User: The target is a transglycosylase SLT domain-containing protein from Betaproteobacteria.

Target sequence: MQAASHYSIPAELLVAIVRQEGGQVGKVYPRSHGTYFGPYQISDKWLSTFAKWGYDAKVLTHNACANVYAGAYVLAYYKAREPNWQRAIARYNVGSLDTPDRVDAGTRYARKVIGHWWNIYTKWTASANGK

Starting nanobody, numbered sequentially along the chain: QVQLQESGGGLVQAGGSLRLSCAASGRTYSIDFMGWFRQAPGTEREFVAAIDWDTGVSYYADSVKGRFTISIDKAKNTVYLQMNSLKPEDTAVYYCAAMVVSRSGQATAYWGQGTQVTVSS

The predicted pose of the binder on its target:
Amino acid sequence: MQAASHYSIPAELLVAIVRQEGGQVGKVYPRSHGTYFGPYQISDKWLSTFAKWGYDAKVLTHNACANVYAGAYVLAYYKAREPNWQRAIARYNVGSLDTPDRVDAGTRYARKVIGHWWNIYTKWTASANGK
Amino acid sequence: QVQLQESGGGLVQAGGSLRLSCAASGRTYSIDFMGWFRQAPGTEREFVAAIDWDTGVSYYADSVKGRFTISIDKAKNTVYLQMNSLKPEDTAVYYCAAMVVSRSGQATAYWGQGTQVTVSS
């Protein structure tokens, strides 16, 4: 997975995030707290950042490759600012860990993603080595 | 690189308890997660539990929630799996695992040799 390699993110973790997010190419997800785009459910809060790359809302919604790269960038952004993967994954979902409610919600999300991560890693390794 | 050695497996009656241990050696400061997997004959290896080496936050498969507890003793470089209320379907070889994520983003798991747990009805 080229996006994972580019941002130094484990490929299996990046797959685990999209599995948990469940978004689709071509879909926009309006929510009470903002609008989210495509498979990785990229928040509109990142639009000013991605505009510098030519990634507007239309690109993030309809271009699968751009959406994956944006997701990997967001995770890498939080990993650079957090001491471990659990907190970086939590912030992917909740943005900040500055309140007990966000810590709780982020931790629940991270637990699900890390479970997916181990399962994907195990199945991927078993397939590569044969059963 | 990290070397892992499991212990604590054995035969136990349904409803009983066992405690598994896994001693890690080598580059243990680089570990991101420790975990337990299990594999019964004729099945794929399945995730049981993991723990974040730094934070102590634990993660469990649904099938073991409320019955199994994972914990660490960082001073001893050891992870434990306390297994309570054991059922015959818990019968498997239990593998300790350590996951290390390199600076380049490569995830690598290191595995122990496994320890047999057998739960009789």

Reply: Every structure here, and every gain, loss or unchanged result, is a computational estimate rather than a measurement.

User: The first trial is F33K/S58R/Y59V. Binder F33 rests against target I114, W117 and W118, S58 makes a backbone hydrogen bond to R111, and Y59 lies against R111 and I114. Is the variant a stronger or weaker binder?

Reply: Much weaker, by prediction, with no reliable bound structure. Lysine on a hydrophobic patch and arginine near target R111 both look unfavorable, though their effects cannot be separated.

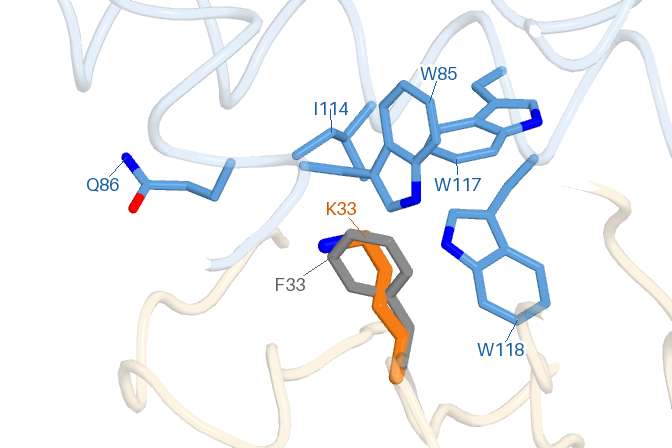
F33K laid onto the earlier pose near I114, W117 and W118, with the old side chain gray, the new one orange and target residues blue. Here and below, any dashes link polar atoms that lie close in one sampled model; the text counts only contacts that most of the models share.

User: Binder V101 contacts target P10, W85 and W117, while V57 grazes Q86, T107 and R111, and G105 grazes S8, I9 and P10. With V57Y/V101M/G105M, does the binder hold on any differently?

Reply: Yes, it is predicted to lose much of its hold, and its placement becomes uncertain. All three residues grow, so crowding is plausible.

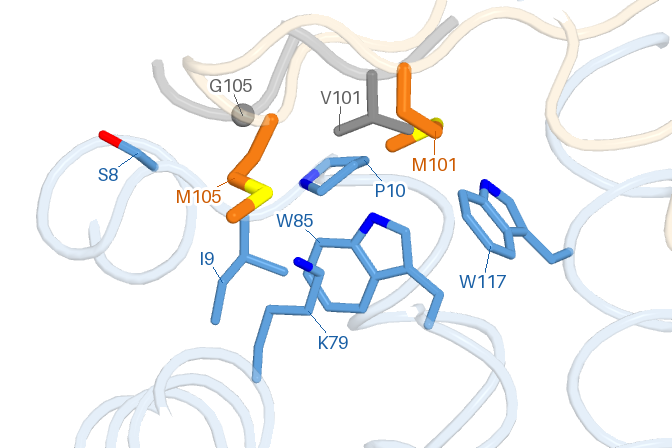
V101M and G105M near target S8, I9, P10, W85 and W117.

User: In CDR2, binder D52 only brushes target N84 and Q86. Does D52S improve or worsen binding?

Reply: It greatly improves predicted binding and becomes the working design. S52 itself hardly reaches Q86, but binder T55 gains a hydrogen bond to that residue. Removing a charge that had no strong partner may let the loop settle against the target.

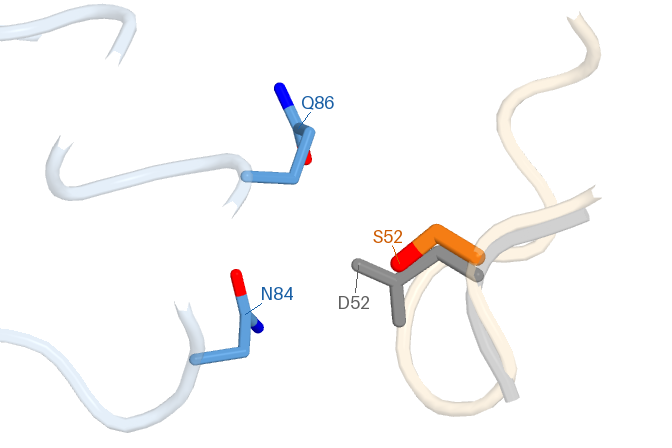
D52S beside target N84 and Q86.

User: Binder V57 now leans on target R111, M99 lies against W117, W118 and Y121, and S104 skims S8. Is binding preserved, improved or reduced following V57Y/M99A/S104H?

Reply: Sharply reduced in the model, with no dependable pose. Alanine would strip away methionine's contact with the aromatic rings. However, V57Y has now appeared in two poor variants and is also suspect.

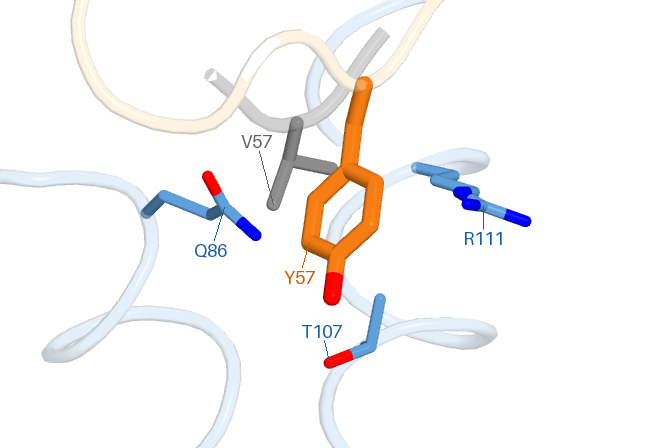
V57Y near target Q86, T107 and R111.

User: Binder Y29 has no lasting target contact, S52 brushes Q86, and A109 touches Y121 and makes a backbone hydrogen bond to it. Would Y29D/S52N/A109L count as affinity maturation?

Reply: No, predicted affinity erodes badly. D29 stays clear of the target, N52 hydrogen-bonds to Q86, and L109 adds W118 while keeping its links to Y121. Binder F33 loses target W85, but the contacts mostly increase, so they do not explain the drop.

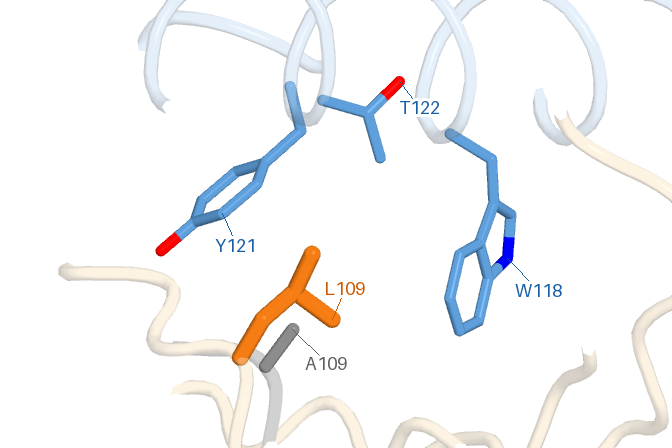
A109L near target W118, Y121 and T122.

User: Binder S58 bonds through its backbone to target R111, Y59 lies against R111 and I114, and Q106 makes no steady contact. In which direction does S58T/Y59S/Q106R push binding?

Reply: Upward, by prediction, and all three substitutions join the working design. T58 keeps the backbone bond, S59 hydrogen-bonds to the backbone of R111, and R106 finds no regular partner. Binder F47 now meets G115, and S52 and T55 press on Q86. A smaller residue at 59 may let CDR2 approach the helix, though this trial cannot apportion credit.

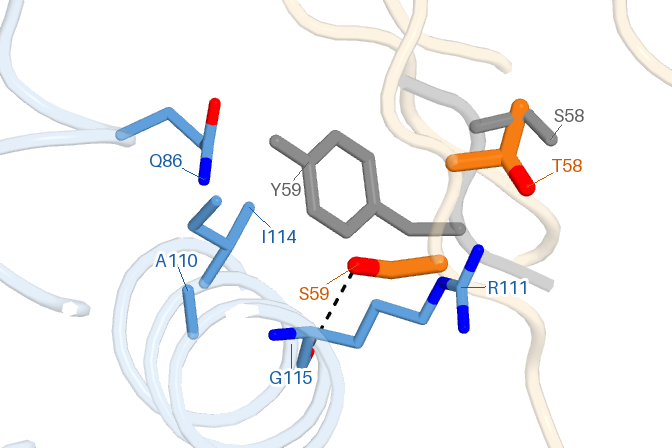
Y59S and S58T near target R111, I114 and G115.

User: Binder A97, at the base of CDR3, sits against target W118. Is A97W stronger or weaker than the working design?

Reply: Far weaker in the prediction, which yields no trustworthy complex. Binder F33, F37, F47, A50 and M99 also surround W118, so a tryptophan at 97 probably takes space that the target's ring needs.

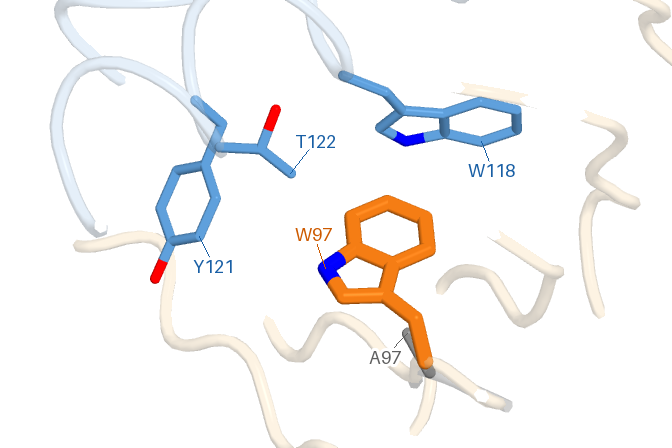
A97W near target W118, Y121 and T122.

User: Binder S104 just skims target S8. Does S104G change the binder's hold?

Reply: Not really; the computed hold is about the same, and serine stays. Glycine skims S8 too, suggesting that the hydroxyl contributes little at this edge of the interface.

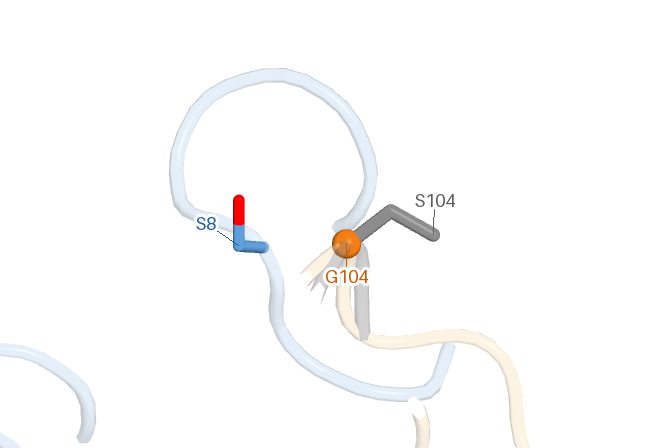
S104G beside target S8.

User: Binder A109 in CDR3 still has its contact and backbone bond with target Y121. Does A109L alone improve or worsen binding?

Reply: It improves modelled binding and enters the working design. Leucine lies against Y121 without the backbone bond. Binder F37 gains Y121, T58 adds a hydrogen bond to R111, and S59 reaches I114, while F47 loses G115 and A107 loses Y121. Leucine probably covers the tyrosine ring better. The earlier loss with Y29D/S52N/A109L therefore more likely came from the other substitutions or the combination.

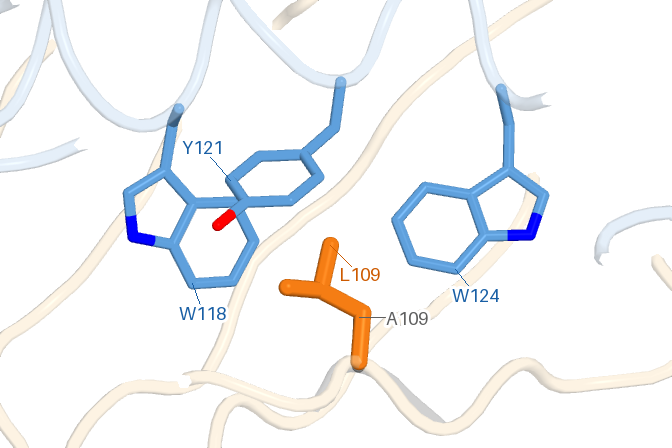
A109L near target W118, Y121 and W124.

User: Back at binder A97, which touches target W118, is binding preserved, improved or reduced following A97M?

Reply: Greatly reduced, as computed. Methionine still touches W118, but binder A107 loses target P10. Even a flexible side chain seems too big here and may displace CDR3, consistent with the tryptophan result.

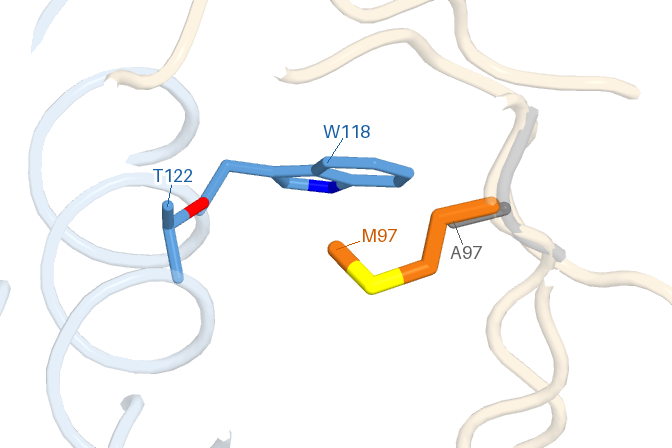
A97M near target W118 and T122.

User: Binder F33 contacts target W85, I114, W117 and W118, A50 touches W118, and S52 touches Q86. Would F33L/A50V/S52Q mature affinity?

Reply: No, expected affinity falls steeply. L33 misses W85, while V50 and Q52 keep their partners. The hydrogen bonds from binder T55 to Q86 and from the T58 side chain to R111 disappear. The lost ring at 33 or extra bulk at 50 and 52 could be responsible.

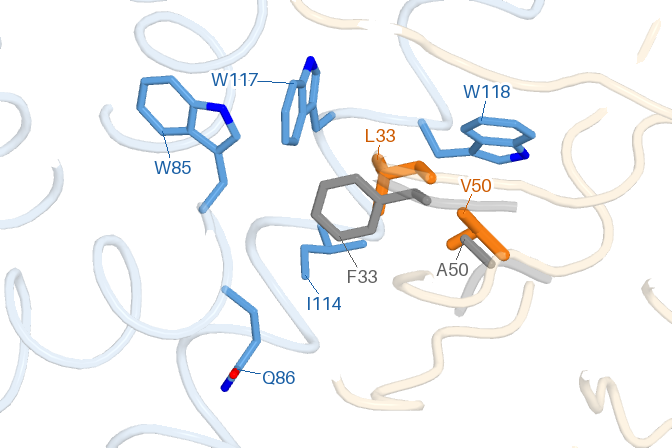
F33L and A50V near target W85, I114, W117 and W118.

User: Binder M99 lies against target W117, W118 and Y121. Which way does M99W push binding?

Reply: Far downward in the prediction, leaving no convincing bound pose. An aromatic patch does not necessarily welcome another ring. Slender, flexible methionine can probably fit among these side chains where rigid tryptophan cannot.

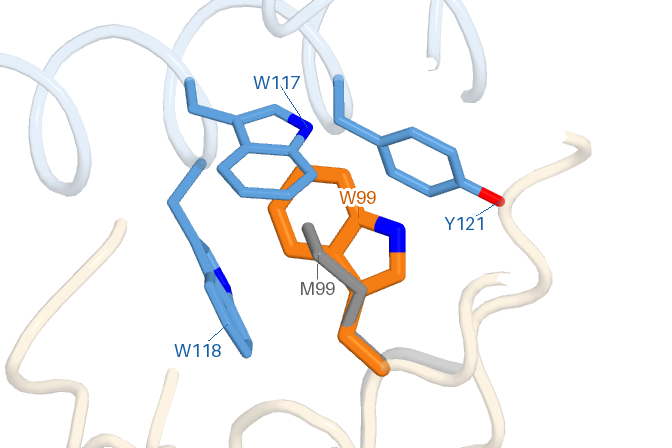
M99W among target W117, W118 and Y121.

User: Binder S104 lightly touches target S8 and I9. Is the S104Y variant stronger or weaker?

Reply: Neither; it is predicted to be about on par and is not adopted. Tyrosine only grazes S8. With glycine also neutral, this position appears largely exposed and indifferent to size.

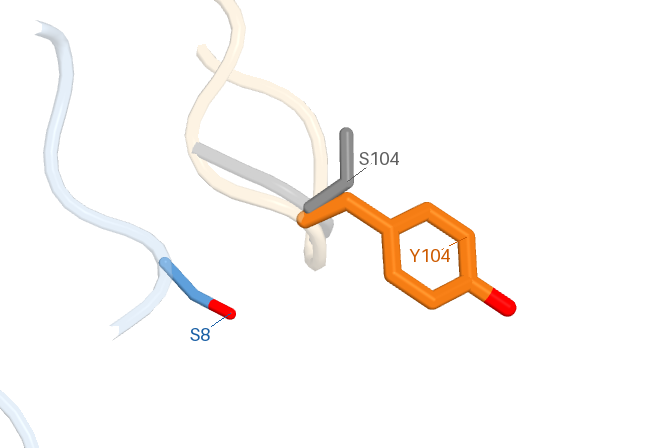
S104Y beside target S8.

User: Binder S52 touches target Q86, T58 hydrogen-bonds to R111 through backbone and side chain, and L109 rests on Y121. With S52T/T58W/L109H, does the binder hold on differently?

Reply: Yes, its modelled hold is much poorer. T52 keeps Q86, W58 lies against R111 without the bonds, and H109 touches W118 and Y121, regaining the backbone bond. Binder F33 loses W85, F37 loses Y121, and T55 sits less snugly on Q86. Branching at 52 or polarity at 109 might hurt, but nothing is isolated.

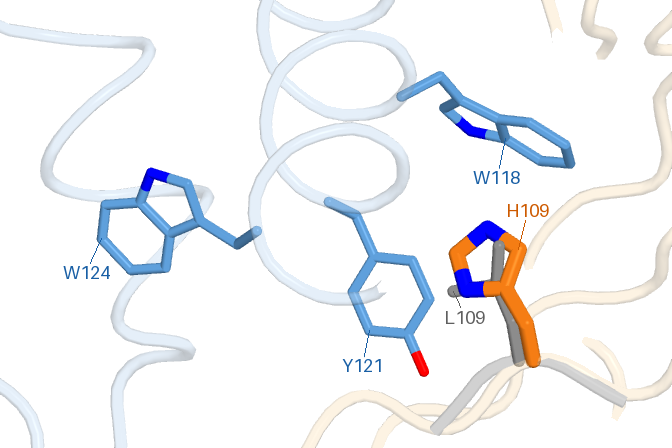
L109H near target W118, Y121 and W124.

User: Binder T55 touches and hydrogen-bonds to target Q86, while S104 and G105 skim the region around S8 and I9. Does T55K/S104A/G105L improve or worsen binding?

Reply: It worsens predicted binding considerably. K55 touches Q86 without the bond, A104 drifts off the target, and L105 meets S8. Binder D54 loses N84, F37 loses Y121, and T58 loses its side-chain bond to R111. Given the tolerance at 104, T55K and G105L are the likelier causes.

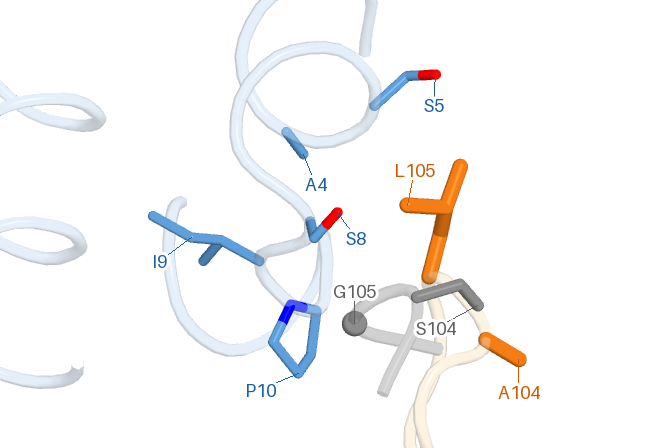
G105L and S104A near target S8, I9 and P10.

User: Binder S59 hydrogen-bonds to the backbone of target R111 and G115 and touches I114. Is binding preserved, improved or reduced by the reversion S59Y?

Reply: Reduced, according to the model. Tyrosine lies against R111 and I114 but makes neither bond, and binder S52, T55 and V57 no longer press on Q86. This supports the idea that serine lets CDR2 sit closer, and that Y59S contributed to the earlier gain.

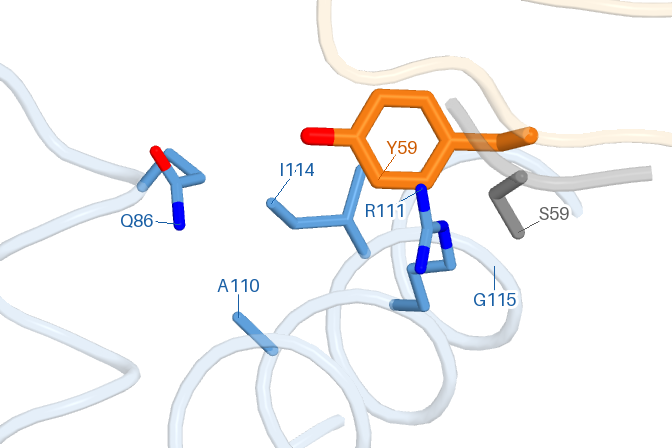
S59Y near target Q86, R111, I114 and G115.

User: Binder D32 grazes target W85, S104 grazes S8 and I9, and L109 rests on Y121. Would D32E/S104K/L109V be an affinity-maturing change?

Reply: No, computed affinity declines. E32 touches W85 and bonds to its backbone, K104 skims S8, and V109 contacts W118 and Y121, with a backbone bond to the latter. Meanwhile, binder F33 loses W85, F37 loses Y121, and V57 loses R111. Those losses may outweigh the new bonds, though no single substitution can be blamed.

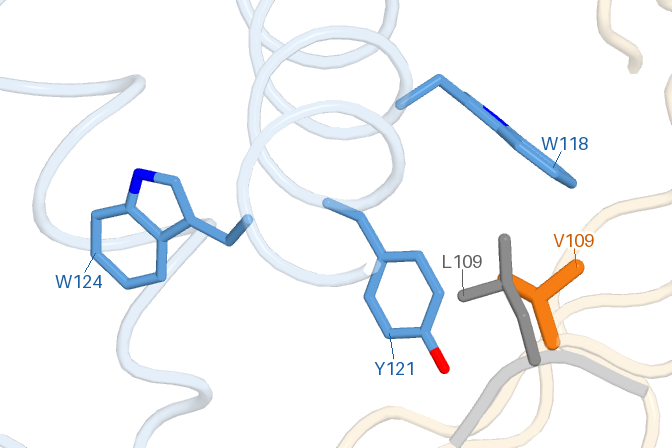
L109V near target W118, Y121 and W124.

User: Binder T58 hydrogen-bonds to target R111 through both backbone and side chain. In which direction does T58W alone push binding?

Reply: Nowhere; predicted binding stays roughly level, and threonine is retained. The bonds go, as does binder V57's contact with R111, but tryptophan lying against the arginine may compensate. That points toward S52T or L109H in the earlier loss with S52T/T58W/L109H.

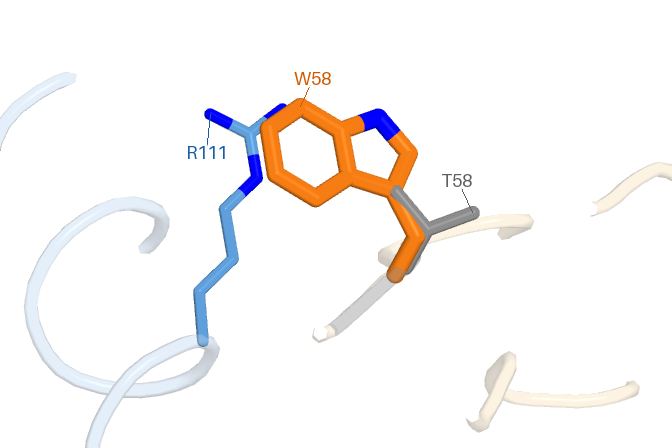
T58W beside target R111.

User: Which design is best overall, and what does this target want from a binder?

Reply: The best carries D52S/S58T/Y59S/Q106R/A109L. It is predicted to bind far better than the starting nanobody, with a confidently modelled interface.

Final sequence: QVQLQESGGGLVQAGGSLRLSCAASGRTYSIDFMGWFRQAPGTEREFVAAISWDTGVTSYADSVKGRFTISIDKAKNTVYLQMNSLKPEDTAVYYCAAMVVSRSGRATLYWGQGTQVTVSS

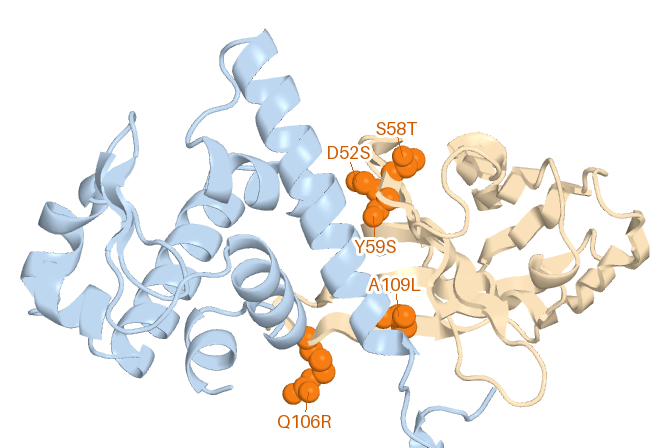
The final complex, with the target pale blue, the binder pale orange and the side chains that differ from the start as orange spheres.

The predictions favor a close hydrophobic fit around the target helix bearing I114, W117, W118 and Y121. Binder F33, F37, F47 and A50 surround W118, together with a small alanine at 97 and a flexible methionine at 99. Leucine at 109 suits Y121, and V101 covers P10, W85 and W117. At the rim, binder E44 forms a salt bridge with target K123, though no trial tests it.

In CDR2, they favor small, uncharged polar residues: serine rather than aspartate at 52, with T55 bonding to target Q86, and serine rather than tyrosine at 59, reaching the backbone of R111 and G115. Position 58 accepts threonine or tryptophan, and 104 tolerates very different sizes.

The clearest things to avoid are bulk at 97, tryptophan at 99 and tyrosine at 59. Replacing F33 or enlarging S52, V57 or G105 also looks unfavorable, although that evidence comes only from combined substitutions.